Biochemist: What surface does the binder cover on our target, the photosynthetic reaction center cytochrome c subunit from a Saprospiraceae bacterium?

Structural biologist: A patch of helices and loops, where lysines and arginines surround hydrophobic side chains. All structures and outcomes here are computed, with no experimental confirmation.

Biochemist: The target sequence is: MKALLTFLSITIALCWLANCKTADKTVLPPAPAATPDPIAADRTRYLDRLRKELAGKEKMQADSVFQNLKKLNKVPVGRLLNIMDRWGETLGVSCEHCHVPNEWASEVKQPKEITRQMMSLVERVNQDIQSIEAIKSERAGVSCYTCHHGEAKPARRPK

The starting 65-residue minibinder is: MRLRRLSRRERRRVNEEADEILFEAMFELVDEDVDDDDYVFKYMRRKRFVNREILPELRRRRLAR

Predicted complex (target, then binder):
Amino acid sequence: MKALLTFLSITIALCWLANCKTADKTVLPPAPAATPDPIAADRTRYLDRLRKELAGKEKMQADSVFQNLKKLNKVPVGRLLNIMDRWGETLGVSCEHCHVPNEWASEVKQPKEITRQMMSLVERVNQDIQSIEAIKSERAGVSCYTCHHGEAKPARRPK
Amino acid sequence: MRLRRLSRRERRRVNEEADEILFEAMFELVDEDVDDDDYVFKYMRRKRFVNREILPELRRRRLAR
């Protein structure tokens, strides 16, 4: 009888450990269903149109397809579109924040030039970080997300 | 005596050579799983190198012809 009770107690304990992990997954809400983000959806809509229009041209240099490129003119088209999507996500904006849709070469919107100057700033910051001899990591650096965290105007304080 | 200057056609050819070097250097990363932010910084760094170090050498070689 004592051996049976000991075996049953061990079996129950193992079930409790499995149930705790299962209960943690069950008690914790499932990963939130993708909440519609209308800004991300709008950005995706523009990108889907461009990718369809440029199908088969993804490896071409960007300035063979788009006019008035200044910084990223020799990036492959497919990579350029991915970069624009990443920057939209990083700033929490759609294409219309920086561009006049279908007039991608237009300079009427200031954020387009601001972004070029932000690219130069981040490059200088990363050069300065790399010059810090006390930092031994060769991967030390910042990205646009480091400051912006999904907002065009980065917070100065933790939220 | 003034140094010879490149013609408009010669400048365009030199710029095209520099652009090809940059594109080929970045082509090695096309099939890699490189993060887009890292790609941009590698691109800008290599573009700066090409413009500062390679392009002047290409110009000098054309002027020596």

The first round is D31P, at a binder loop aspartate with no steady target contact. Could it boost predicted affinity?

Structural biologist: Yes, predicted binding improves, making this the current lead. P31 only grazes target R79, but the backbone of binder E32 gains a hydrogen bond to that arginine. Proline restricts the backbone and may hold the loop in a useful shape.

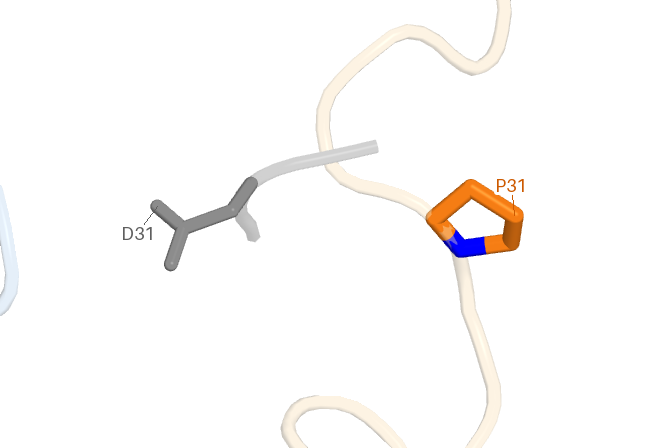
Binder edit D31P, with no target residue near enough to draw; close-ups show old side chains gray, new ones orange and target residues blue. In every panel, a dashed line is a polar contact in that particular model; some don't hold up in repeat predictions, and the text doesn't count them.

Biochemist: Binder D35 forms a salt bridge with target R86, while binder D36 bridges to target R79 and lies against N82. What happens with D35E plus D36E?

Structural biologist: Predicted binding gets much weaker, and the binder has no reliable placement. Both charges are preserved, so the extra length may misplace the carboxylates, though neither edit can be blamed individually.

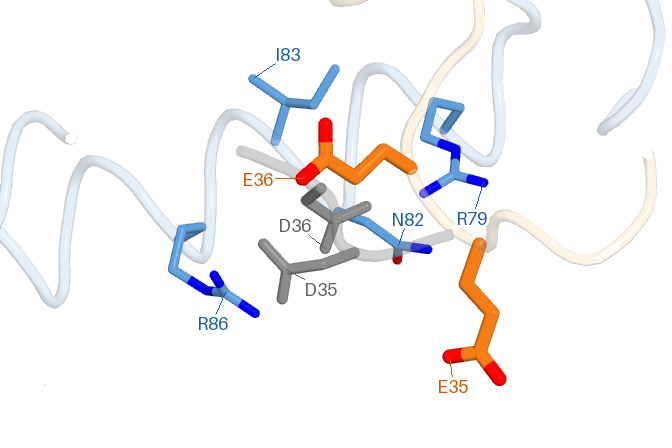
D35E and D36E, laid onto the earlier pose, with target R79, N82, I83 and R86.

Biochemist: In the binder's first helix, E20 has no steady partner and F23 rests against target Q61, K74 and P76. With E20R and F23S, which way would binding move?

Structural biologist: Sharply downward, in the prediction. R20 finds no partner, and S23 just brushes target Q61 and K74. Losing the ring's broad surface could explain it, as could adding positive charge near a basic patch.

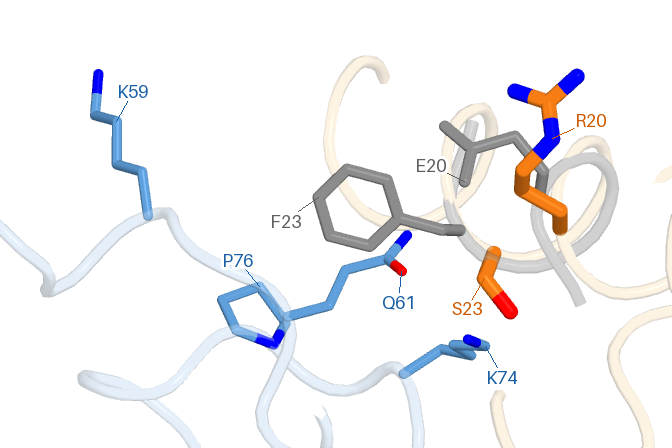
E20R and F23S with target K59, Q61, K74 and P76.

Biochemist: D37, in the binder's second helix, pairs with target R86 and touches S143. Does D37Q damage the interface?

Structural biologist: Yes, predicted binding suffers. Q37 only skims target R86, W87, S143 and C144. Binder Y39 gains contact with target P76, but binder V40 loses target W87. A neutral amide cannot form the salt bridge, which probably accounts for the decline.

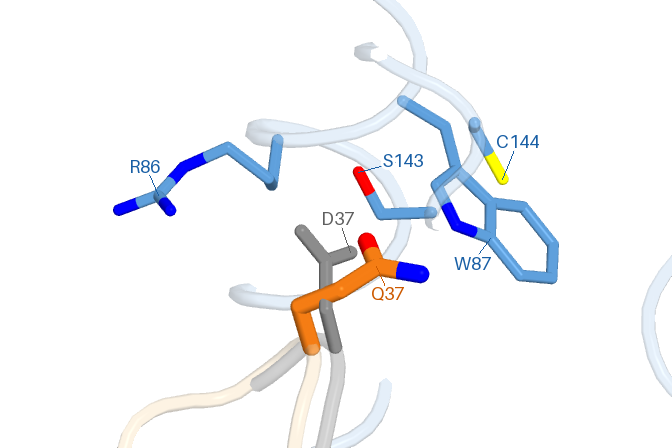
D37Q with target R86, W87, S143 and C144.

Biochemist: Binder P31 lightly touches target R79. Does P31R bind better than the current lead?

Structural biologist: No, predicted binding declines steeply. R31 makes no steady contact. With both aspartate and arginine faring worse than proline, loop shape plausibly matters here, and arginine may also be repelled by the basic surface.

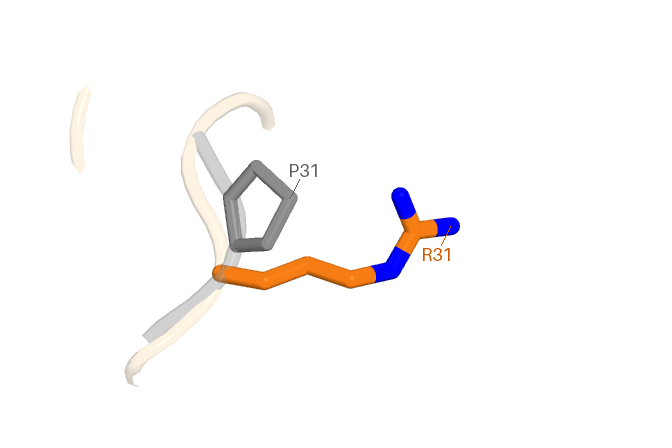
P31R, with no target residue near enough to draw.

Biochemist: In the second helix, binder Y39 lies against target V75 and R79, and binder M44 against target M119. Could Y39R with M44L boost predicted affinity?

Structural biologist: No, predicted binding drops greatly, and no convincing pose emerges. Arginine would put positive charge beside target R79, while leucine is shorter and more branched than methionine. Either could be responsible.

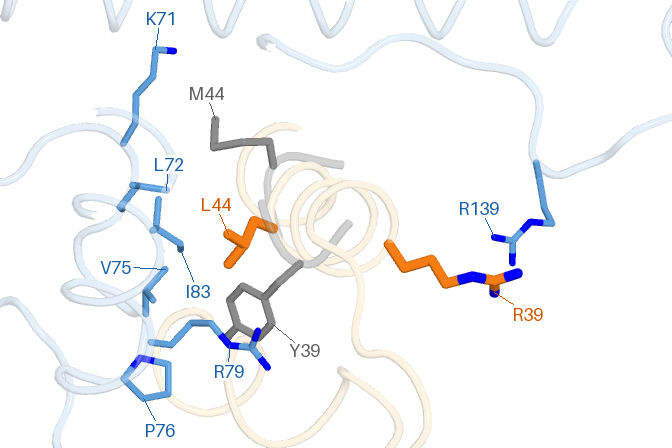
Y39R and M44L, laid onto the earlier pose, with target residues including K71, V75, R79 and I83.

Biochemist: Binder D19 touches target K74. Binder Y43 nestles against target L72, K74 and V75, hydrogen bonding to N73 and the K74 backbone. What happens with D19Q and Y43M?

Structural biologist: Modelled binding gets far weaker, with no dependable pose. Methionine lacks tyrosine's ring and hydroxyl, and glutamine removes a negative charge near a lysine. This round cannot separate those effects.

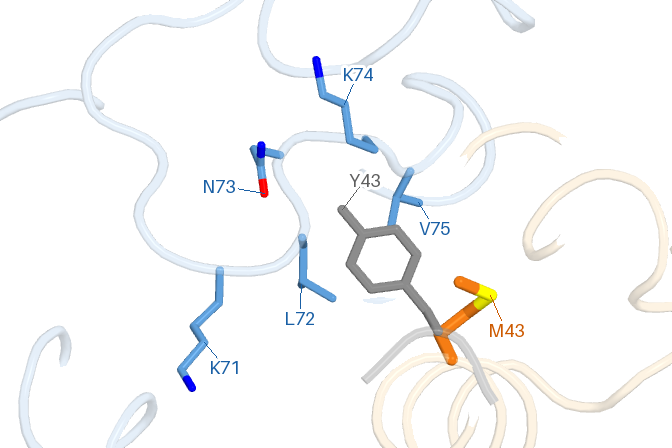
Y43M with target K71, L72, N73, K74 and V75.

Biochemist: Further along the second helix, binder K47 hydrogen bonds to target N73, and binder V50 has no steady contact. Where would K47E with V50I take binding?

Structural biologist: Far downward, in the prediction. E47 hardly reaches target N73, and I50 has no steady partner. Binder D19 also loses target K74, and binder D35 its bridge to target R86. Glutamate cannot donate hydrogen bonds as lysine does, which may contribute, but the edits come together.

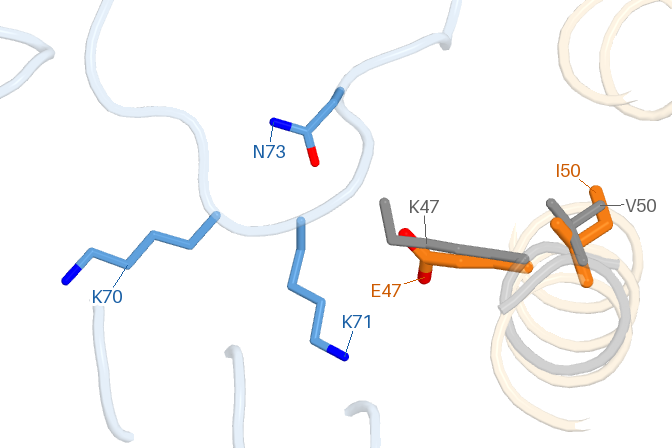
K47E and V50I with target K70, K71 and N73.

Biochemist: Back to binder D35 and its salt bridge with target R86. Does D35Y harm the interface?

Structural biologist: Yes, predicted binding suffers badly. Y35 leans against target R86 and the pose shifts. Binder D37 gains hydrogen bonds to target W87 and the C144 backbone but loses its own bridge to R86, and binder F23 leaves target K74. Ring contact apparently cannot replace charge pairing here.

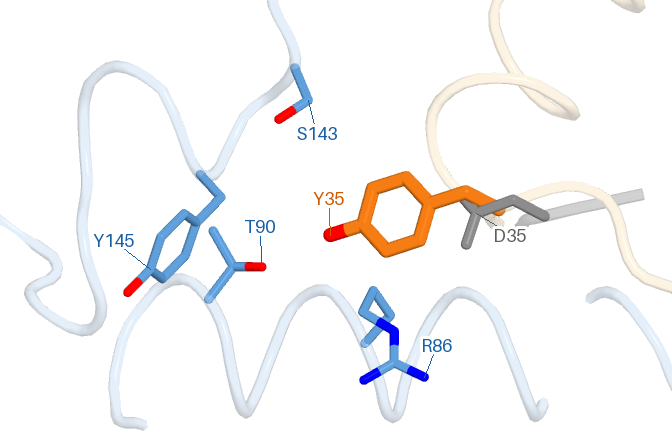
D35Y with target R86, T90, S143 and Y145.

Biochemist: Binder Y39 covers target V75 and R79, and binder Y43 grips the target's L72 to V75 loop. Is binding better with Y39V and Y43E?

Structural biologist: No, it is predicted to be much worse, and the binder's position becomes uncertain. Removing both rings probably strips away packing around target V75 and puts a charge beside hydrophobic side chains.

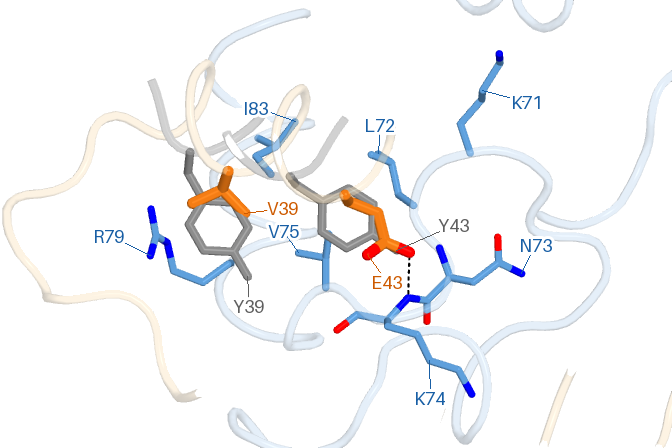
Y39V and Y43E with target residues including L72, N73, K74, V75 and R79.

Biochemist: Could Y43L alone, replacing the tyrosine that packs and hydrogen bonds along that target loop, boost predicted affinity?

Structural biologist: No, computed binding falls severely, again without a trustworthy pose. This isolates binder position 43, where hydrophobicity alone seems insufficient. Like methionine and glutamate, leucine cannot offer a flat ring tipped with a hydroxyl.

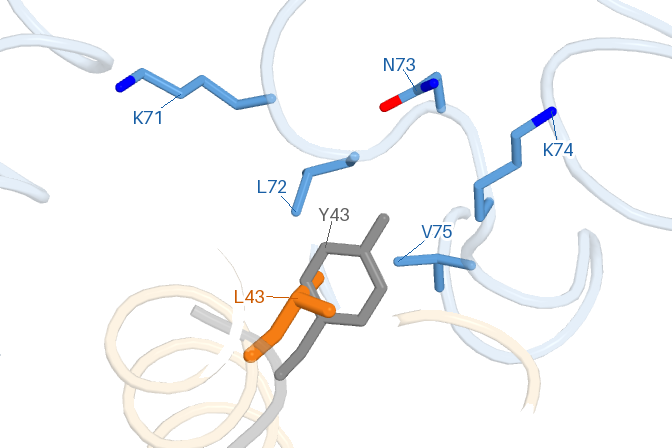
Y43L with target K71, L72, N73, K74 and V75.

Biochemist: In the binder loop, E32 forms a salt bridge with target K59, and its backbone hydrogen bonds to target R79. What happens with E32V?

Structural biologist: Predicted binding gets weaker. Valine keeps the backbone bond but loses the salt bridge, and binder F23 slips off target K74. The carboxylate therefore seems to make its own contribution.

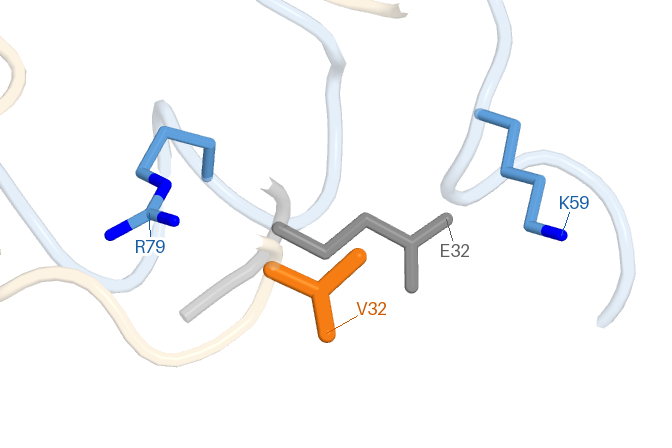
E32V with target K59 and R79.

Biochemist: Binder D19 touches target K74, and binder M44 touches target M119. Which way would D19Y with M44L move binding?

Structural biologist: It is expected to move steeply downward. Y19 has no steady contact, and binder F23 loses target Q61, although L44 touches target K71, M119 and E123. Losing the acid near K74 may be the cost, but leucine is not cleared, since both variants carrying it fare poorly.

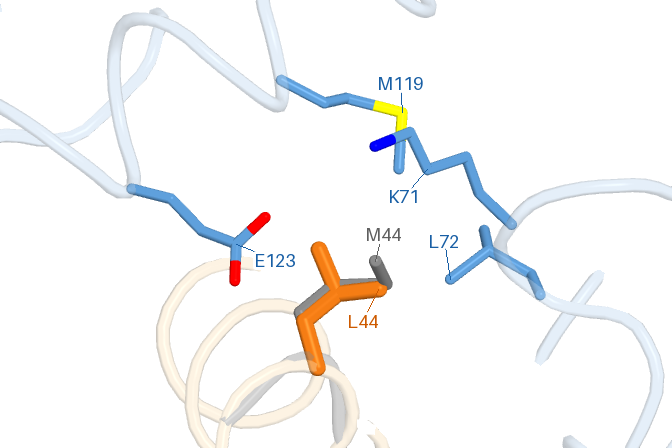
M44L with target K71, L72, M119 and E123.

Biochemist: Neither E20 nor F27, in the binder's first helix, has a steady target contact. Do E20Q and F27E together damage the interface?

Structural biologist: No, they are predicted to benefit binding, and both join D31P in the current lead. Q20 hydrogen bonds to target Q61, and E27 grazes target P76. Binder E16 also comes near target D63, a like charge. The new hydrogen bond may help, though neither edit is tested alone.

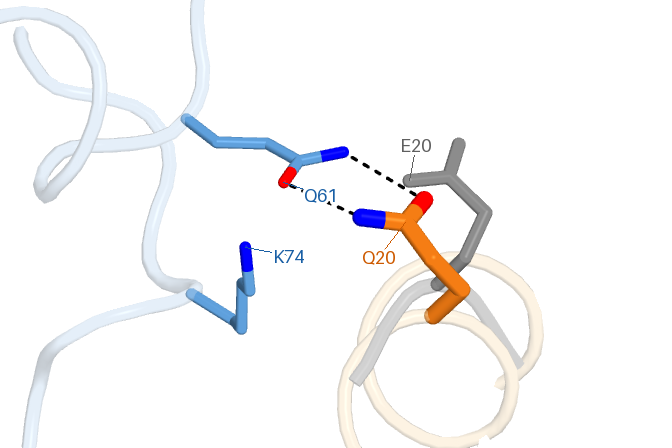
E20Q with target Q61 and K74.

Biochemist: Binder E27 makes only that glancing contact with target P76. Does E27M improve on the current lead?

Structural biologist: No, predicted binding is on a par, so E27 stays. M27 settles against target K59 and P76, and binder D36 gains contact with target R86. Added contact brings no clear gain, and a negative charge at 27 seems dispensable.

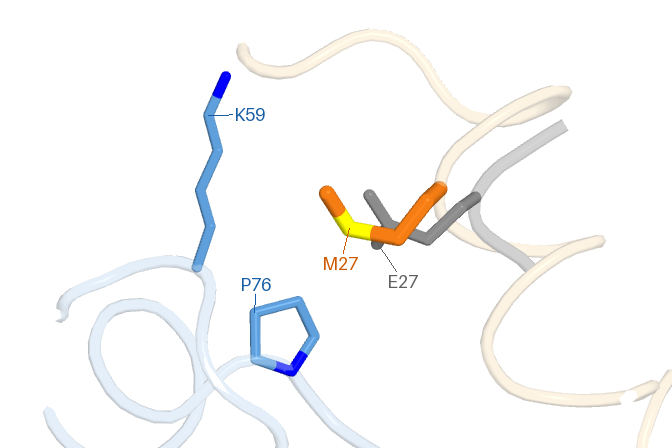
E27M with target K59 and P76.

Biochemist: Binder E16 bridges to target K74 while sitting near D63, and binder F23 lies against target Q61 and K74. Could E16Q with F23K boost predicted affinity?

Structural biologist: No, predicted binding weakens considerably. Q16 has no steady contact, K23 keeps only target Q61, and binder Q20 loses its hydrogen bond. Binder K47 gains bonds to the backbone of target K70 and K71, apparently too little compensation. Both edits give up target K74, a plausible cause.

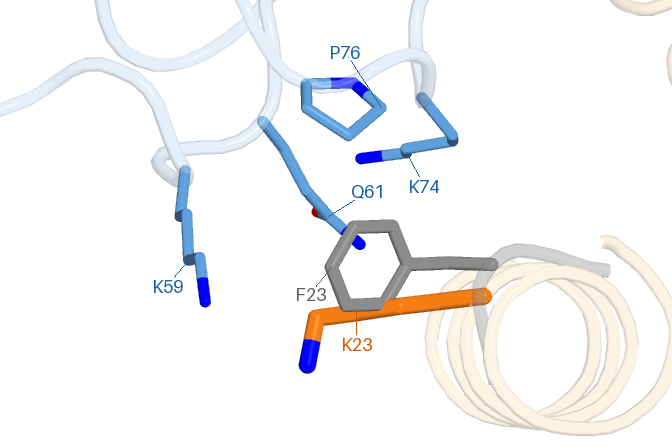
F23K with target K59, Q61, K74 and P76.

Biochemist: Binder D36 pairs with target R79 and fits against N82 and I83. What happens with D36Y?

Structural biologist: Predicted binding gets much weaker, with no credible pose. Tyrosine removes the charge and is probably too bulky for this spot against the target helix.

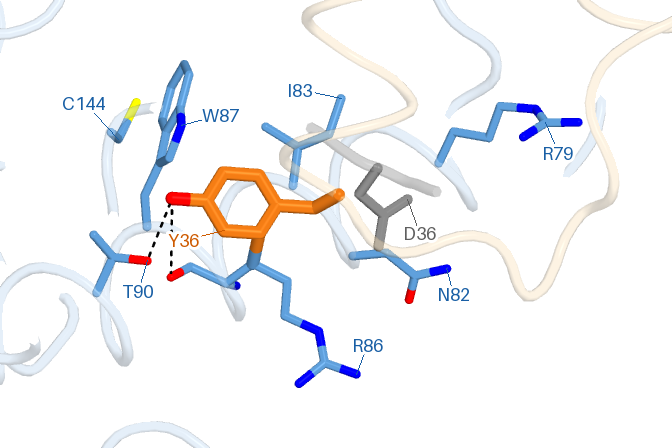
D36Y with target residues including R79, N82, I83, R86 and W87.

Biochemist: And if D36R replaces that same partner of target R79, which way would binding move?

Structural biologist: Far downward, as modelled, and the pose is again unresolved. Arginine would face target R79 and R86 with a like charge. Together with the tyrosine and paired glutamate results, this suggests the site favors a side chain both short and acidic.

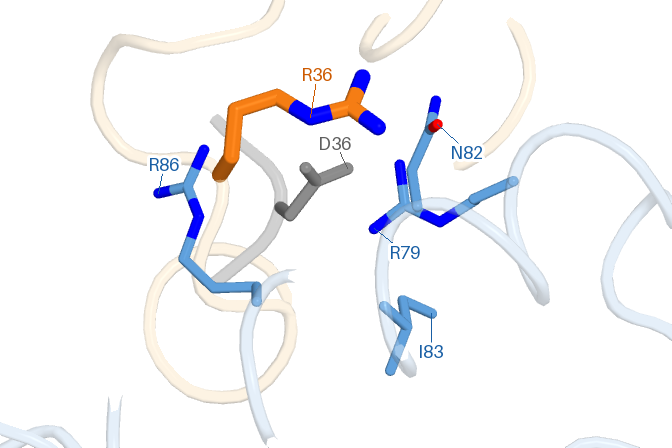
D36R with target R79, N82, I83 and R86.

Biochemist: Binder D19 now touches target K74, hydrogen bonds to N73 and sits near D63. Binder V34 bonds to target R79 through its backbone. Do D19E and V34M damage the interface?

Structural biologist: No, predicted binding holds about level, and the current lead is kept. Both new residues preserve those contacts, with some reshuffling elsewhere, such as binder F23 gaining target P76 and binder Y43 losing its bond to target N73. Presumably the pair is tolerated because 19 stays acidic and a backbone bond needs no particular side chain.

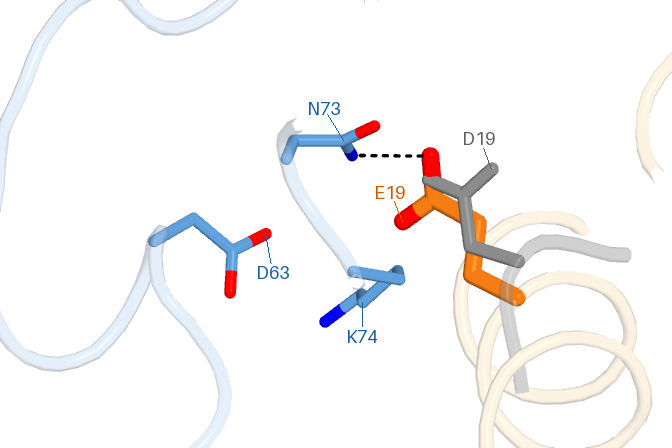
D19E with target D63, N73 and K74.

Biochemist: Which design is best overall?

Structural biologist: The one carrying D31P, E20Q and F27E. Its predicted binding is far better than the starting design's, and its interface is modelled with confidence.

Its sequence is: MRLRRLSRRERRRVNEEADQILFEAMEELVPEDVDDDDYVFKYMRRKRFVNREILPELRRRRLAR

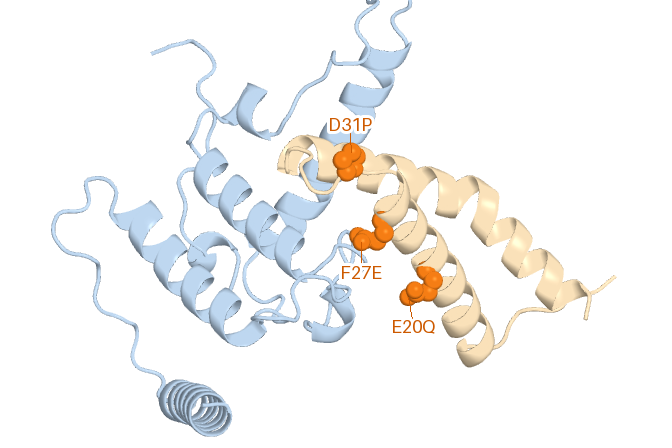
The final complex, with the target pale blue, the binder pale orange and side chains that differ from the start as orange spheres.

Biochemist: So what does this target want from a binder?

Structural biologist: The predictions favor acids facing its basic residues: aspartates at binder 35, 36 and 37 for target R79 and R86, and glutamate at binder 32 for target K59. They also favor proline at binder 31, probably to shape the loop, and tyrosine at binder 43 against the target's L72 to V75 stretch.

Evidence from paired edits is less certain, but supports keeping the binder's F23, Y39, M44 and K47, acids at 16 and 19 near target K74, and Q20 facing target Q61. Binder position 27 accepts glutamate or methionine, and 34 appears tolerant too.

The predictions argue against arginine at binder 31 or 36, bulky rings at 35 or 36, and lengthening both of those aspartates together. They also disfavor neutralizing the acids that pair with the target's basic residues, or trading Y43 for a merely hydrophobic side chain.